The target was a bacterial response regulator receiver sensor signal transduction histidine kinase.

Target sequence: MEKMNSEKIRVLLVDDEEGFRSAIARRLGKRGIFPMQAGSGEECLEILGVEPVDVVVLDVKMPGIGGIETLKIIRTSHANVQVILLTGNVAVSDGVEGIKSGAFDYLTKPVEIDHLHTKIMQAFDIRKLQQEQEKEREYRAKLEKKWLKQSALWPLEPCPPVLHMK

Starting nanobody, numbered sequentially along the chain: EVQLVESGGGLVQAGGSLGLSCSASGLTSRLVAMGWYRQAPGKQREFVARIYLLGAATYADTVKGRFTISRDNAKNTVYLQMNSLKPEDTAVYYCSSKDAYSEKYWGQGTLVTVSS

Backbone model:
């Protein structure tokens, strides 16, 4: 078993077929990835509202809001989360719609687990880069605020006139 | 270990109301879904209602408009308000829950008897 660095990839696996979802989760577990699970797009969005997630693996065809609408909501409300779509058919239109809507990539079922694992790792690399860019922006903003405070206060007050009172 | 404890069951007249509650303890992760199932004598356990962390709720068709599910996330407690009760609602009501890793938990059940 390979010892990984201190960061763990937080994956949410979304598919309405419990048997398929459980099998994928078990196979990813053998590779050190222990995904959270949702049975619907609605449940996916509930989990995203309360748990940190790096990568969502999202089935396109599900009852309810479905995978494409779920993806659009994720991209609007959780923009740093990377999404990999799974499709149960070879229709290019579903994959193309997904990419146009901001998915990192898509895979067709049946899913080859080493291919999925590779895509998860690639999506995580993008997530990490976004985190580094955000930290840099925050640091620069903090330094700019410090400089503006120092400039605005330096030195503005002559000897205070309150000393005349005596 | 995670434990679910139901309360609030009892005997009520048809047309009456009853509130159930269920508290979770021993948690190692958040409960994404909490809900209620019921089992009448000689019948299969059936879904009643489910509520998610952010408040989305679903109901069985047989209870829509009469039952209301709610939850208190700070207390890890789910409530089922049952109004306009019918003799057909007589059952053992089981609290259920699921965490973010799809681990499922069940309570011991509380009996609700609706007299005609």
């Amino acid at each position: 078993m390979e010892k990984m660095n201190s960061e763990k990839i937080r994956v949410l696996l979304v598919d309405d077929e419990e048997g398929f979802r459980s099998a994928i989760a078990r196979r990813l577990g053998k590779r050190g990835i222990f995904p959270m699970q949702a049975g619907s797009g609605e449940e996916c969005l509930e989990i995203l509202g309360v748990e940190p997630v790096d990568v969502v693996v999202l089935d396109v065809k599900m009852p309810g809001i479905g995978g494409i609408e779920t993806l659009k909501i994720i991209r609007t409300s959780h923009a740093n989360v990377q999404v990999i779509l799974l499709t149960g058919n070879v229709a290019v239109s579903d994959g193309v719609e997904g990419i146009k809507s901001g998915a990192f990539d898509y895979l067709t079922k049946p899913v080859e687990i080493d291919h999925l694992h590779t895509k998860i790792m690639q999506a995580f690399d993008i997530r990490k880069l976004q985190q580094e860019q955000e930290k840099e922006r925050e640091y620069r903003a903090k330094l700019e605020k410090k400089w503006l405070k120092q400039s605005a206060l330096w030195p503005l007050e002559p000897c205070p006139p309150v000393l005349h009172m005596k | 270990e995670v434990q679910l404890v139901e309360s609030g069951g009892g005997l009520v007249q048809a047309g009456g109301s009853l509130g159930l509650s269920c508290s979770a303890s021993g948690l190692t992760s958040r409960l994404v879904a909490m809900g209620w199932y019921r089992q009448a004598p000689g019948k299969q356990r059936e879904f009643v209602a489910r509520i998610y962390l952010l408040g989305a709720a679903t109901y069985a068709d047989t209870v829509k408009g009469r039952f209301t599910i709610s939850r208190d996330n700070a207390k890890n407690t789910v409530y089922l308000q049952m109004n306009s009760l019918k003799p057909e609602d007589t059952a053992v009501y089981y609290c259920s829950s699921k965490d973010a890793y799809s681990e499922k938990y069940w309570g011991q059940g509380t009996l609700v008897t609706v007299s005609s």

All structures and outcomes described here were computed, and none was measured experimentally.

## Variant 1: Y52V/S102Y

Y52V/S102Y changed CDR2 and CDR3 of the starting nanobody, which could not be placed reliably on the target. The pair was predicted to impair binding. The variant's position was also uncertain, so no contacts could explain the result.

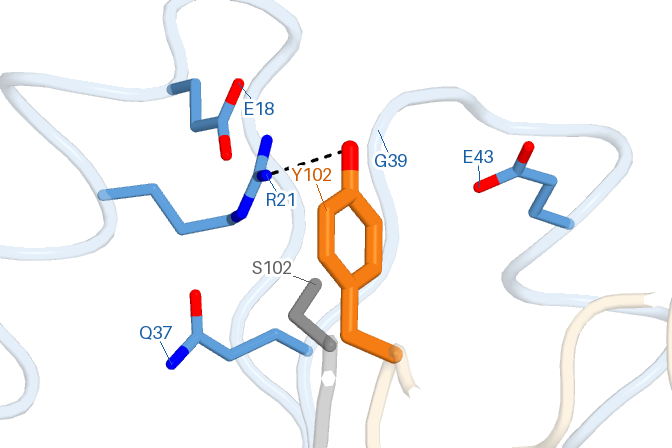
S102Y, with the old side chain gray, the new one orange, and target residues E18, R21, Q37, G39 and E43 blue. The close-ups each come from a single predicted structure, whose polar contacts are dashed; the text counts only contacts that most of the models share.

## Variant 2: V32I

V32I added one carbon to a CDR1 valine with no assignable contacts. The modelled interface improved greatly, and this variant became the baseline. The nanobody now adopted a defined pose, with I32 against I47 in a target helix, probably because the longer side chain reached this hydrophobic surface better.

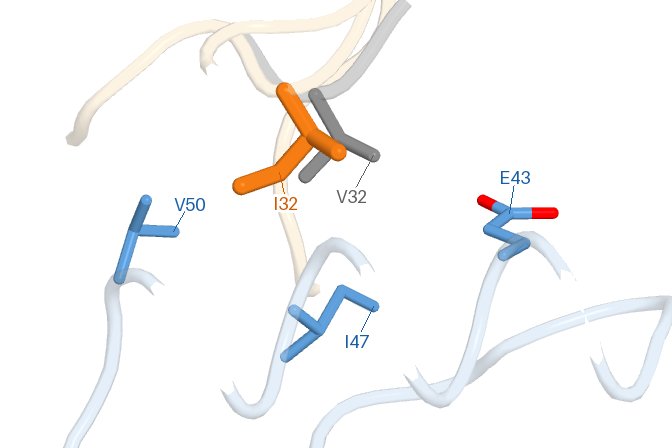
V32I with target residues E43, I47 and V50.

## Variant 3: L54K/Y101F

L54K/Y101F replaced two contacting residues. In CDR2, L54 had rested on target E46, G49 and V50 and made a backbone hydrogen bond to E46, while Y101 in CDR3 lay against target P35 and M36. Predicted affinity decreased sharply. F101 kept both partners, but K54 retained only E46. Lost hydrophobic packing at position 54 was a plausible cause, although the missing tyrosine hydroxyl may also have mattered.

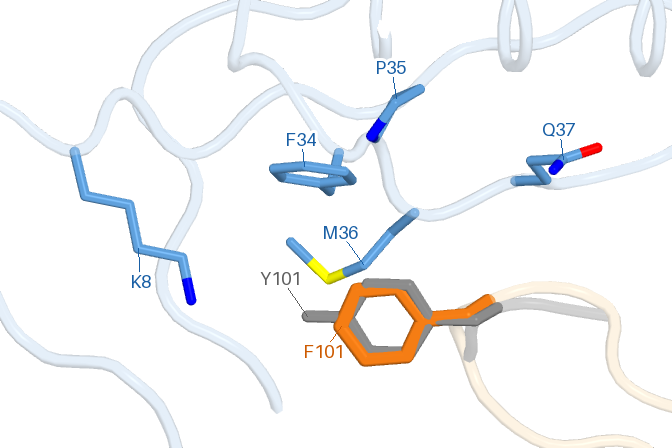
Y101F with target residues K8, F34, P35, M36 and Q37.

## Variant 4: A57I

A57I enlarged a CDR2 residue that had no consistent target contact. The swap was predicted to strengthen binding and joined the baseline. I57 made no stable contact either, but binder A100 now met target I47, and binder R30 stopped packing against target V50. The benefit was probably indirect, perhaps through loop positioning.

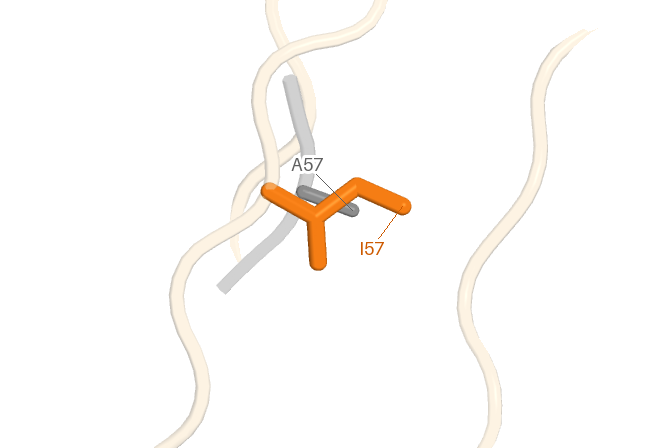
A57I, with no target residue near enough to be drawn.

## Variant 5: L54F

L54F put an aromatic ring where the binder's leucine had met target E46, G49 and V50. The modelled interface deteriorated markedly. F54 kept those contacts, binder I32 reached target E43, and the backbone of binder L53 hydrogen-bonded to E46. The contacts did not explain the loss, though the rigid ring may have fitted the helix less well.

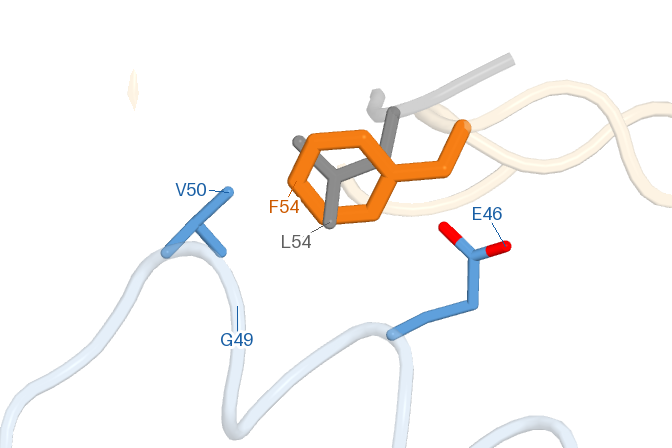
L54F with target residues E46, G49 and V50.

## Variant 6: A56S

A56S added a hydroxyl to a CDR2 residue that had only grazed target E46. Predicted affinity was essentially unchanged, and the baseline stood. S56 hydrogen-bonded to E46, and binder S102 to target R21. These bonds may have done little more than replace bonds to water.

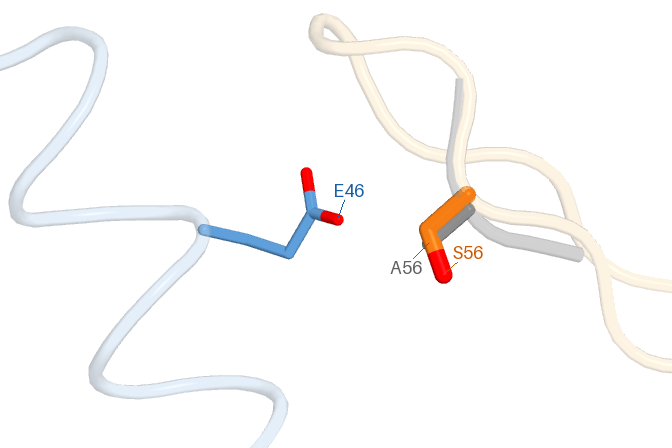
A56S with target residue E46.

## Variant 7: Y52L

Y52L removed the CDR2 ring that had lain across E43 and E46 on the target helix. The swap was predicted to weaken binding substantially. L52 reached only E46, and binder L54 lost target G49, although binder L53 gained a backbone hydrogen bond to E46. Leucine was probably too short to span both glutamates.

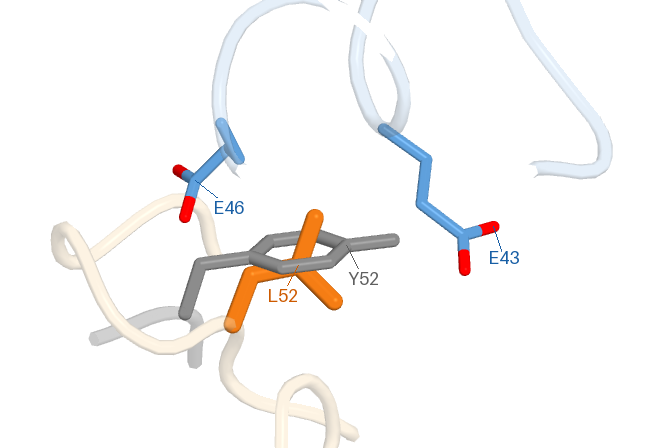
Y52L with target residues E43 and E46.

## Variant 8: R30I

R30I replaced a CDR1 arginine that had formed a salt bridge with target E51 and a hydrogen bond to the backbone of target V50. Predicted affinity decreased. I30 merely brushed E51, and the loss of both polar interactions was the likely reason.

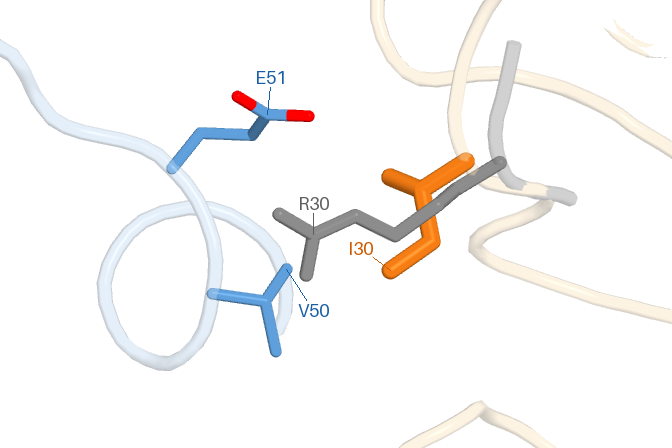
R30I with target residues V50 and E51.

## Variant 9: G55R/Y101D

G55R/Y101D placed charges at binder G55, which had skimmed target E46, and binder Y101, which had covered target P35 and M36. The pair was predicted to impair binding severely, and the nanobody no longer had a reliable pose. Aspartate may have suited that nonpolar patch poorly, or CDR2 may have needed glycine's flexibility; the effects could not be separated.

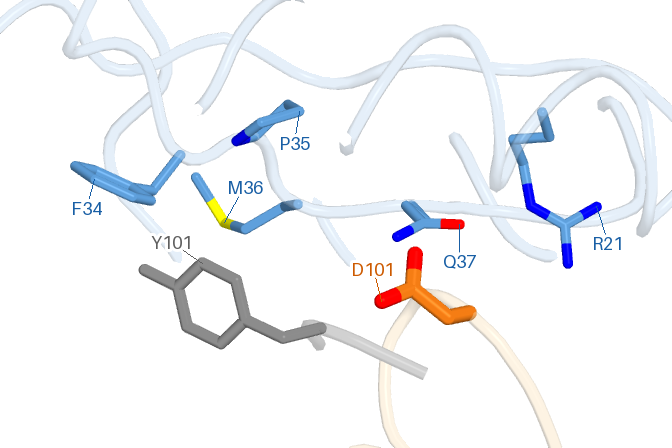
Y101D, overlaid on the earlier design's pose, with target residues R21, F34, P35, M36 and Q37.

## Variant 10: Y52N/S102N

Y52N/S102N altered binder Y52, previously against target E43 and E46, and binder S102, previously against Q37 in a target strand. The modelled interface deteriorated. N102 kept Q37 and added a hydrogen bond to target E18, but N52 scarcely reached E46. Binder L54 also lost its hydrogen bond to E46 and its packing on target G49 and V50, suggesting that CDR2 had loosened.

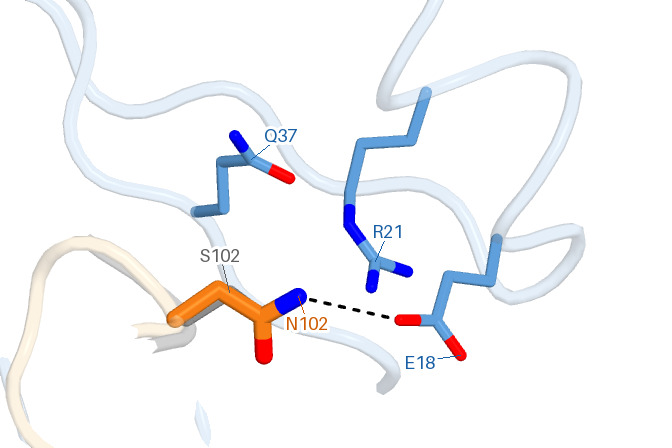
S102N with target residues E18, R21 and Q37.

## Variant 11: R30F

R30F substituted a ring for the binder arginine that had bonded to target V50 and E51. Predicted affinity fell steeply. F30 made only glancing contact with either residue, suggesting that bulk could not replace charge and hydrogen bonding.

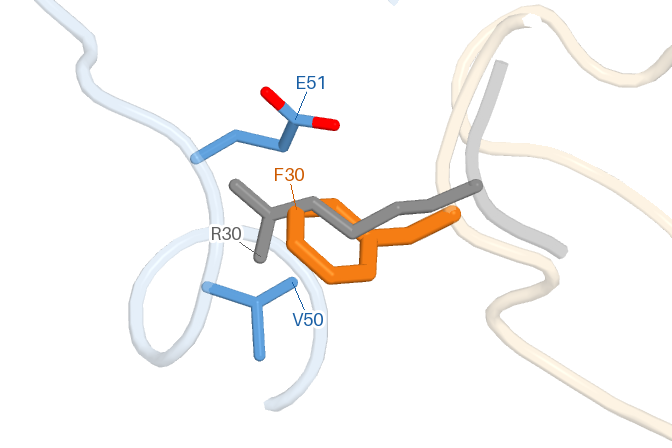
R30F with target residues V50 and E51.

## Variant 12: R30V

R30V exchanged the same arginine, the partner of target V50 and E51, for a short branched residue. This was predicted to weaken binding greatly. V30 rested against E51 without either polar interaction, while binder L54 lost target G49 and V50, and binder A100 lost target I47. The arginine may therefore have helped to seat the other loops.

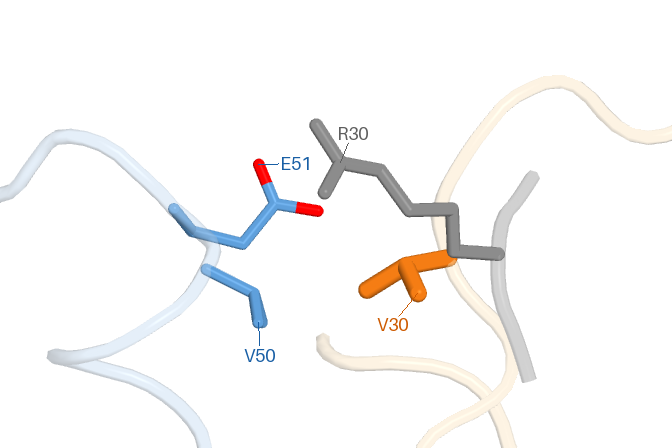
R30V with target residues V50 and E51.

## Variant 13: Y101R

Y101R introduced a positive charge where the CDR3 tyrosine had packed against target P35 and M36. The modelled interface deteriorated severely, leaving no dependable placement for the nanobody. As the earlier aspartate variant had suggested, this nonpolar patch probably accommodated a ring better than a charge.

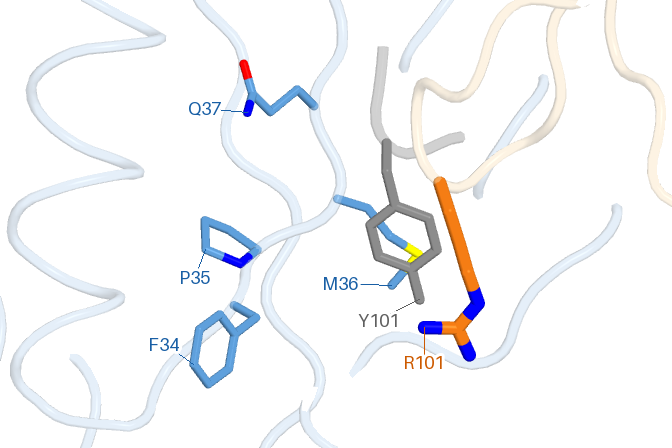
Y101R with target residues F34, P35, M36 and Q37.

## Variant 14: L53I/E103R

L53I/E103R changed a CDR2 leucine touching target V50 and a CDR3 glutamate with no persistent target contact. Predicted affinity increased greatly, and both swaps entered the baseline. I53 kept V50 and gained a backbone hydrogen bond to target E46. R103 had no stable partner, but its neighbour S102 hydrogen-bonded to target R21, and binder K104 formed a salt bridge with target E18. Binder R30 regained packing on V50, while binder A100 lost target I47. Isoleucine may have settled CDR2, and the charge reversal may have suited this acidic site, but neither swap was tested alone.

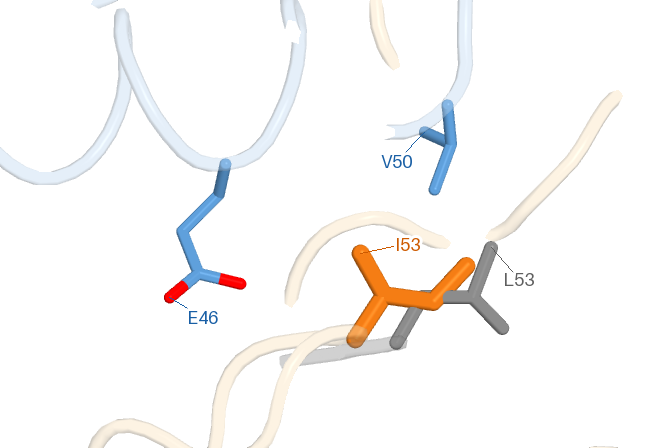
L53I with target residues E46 and V50.

## Variant 15: R30L/Y52R

R30L/Y52R replaced the binder arginine engaging target V50 and E51 and the binder tyrosine spanning target E43 and E46. The combination was predicted to impair binding. R52 formed salt bridges with E43 and E46, whereas L30 only packed against V50 and E51. Hydrogen bonds from binder L54 to target E46 and from binder S102 to target R21 also disappeared. The lost polar interactions apparently outweighed the new ones.

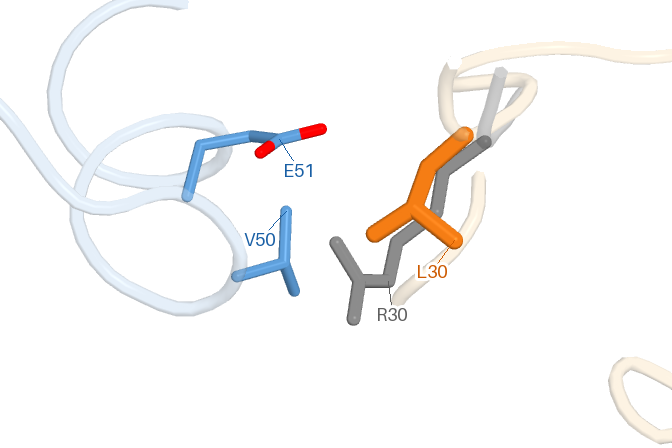
R30L with target residues V50 and E51.

## Final design and target preferences

The best design carried V32I/L53I/A57I/E103R. It had a confidently modelled interface and far higher predicted affinity than the start.

Final sequence: EVQLVESGGGLVQAGGSLGLSCSASGLTSRLIAMGWYRQAPGKQREFVARIYILGAITYADTVKGRFTISRDNAKNTVYLQMNSLKPEDTAVYYCSSKDAYSRKYWGQGTLVTVSS

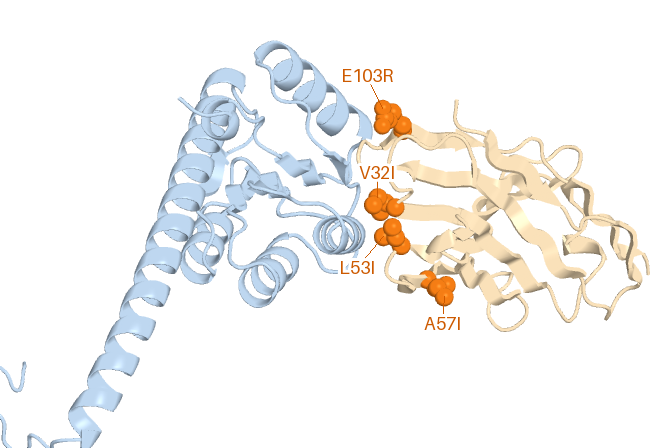
The final complex, with the target pale blue, the binder pale orange, and side chains that differ from the start as orange spheres.

The predictions favored aliphatic side chains against the target helix: binder I32 on I47, I53 on V50, and L54 on G49 and V50, with the backbones of the last two hydrogen-bonded to target E46. They also favored tyrosine at binder position 52, across target E43 and E46, and at 101, over target P35 and M36, beside a backbone hydrogen bond between binder A100 and target Q37. Around these, binder R30, K98 and K104 paired with target E51, E43 and E18, respectively, and binder S102 bonded to target R21, although K98 and K104 were never varied.

The predictions disfavored nonpolar residues at binder position 30, smaller residues at 52, phenylalanine and possibly lysine at 54, and charge at 101. New polar contacts did not make up for disturbing these positions.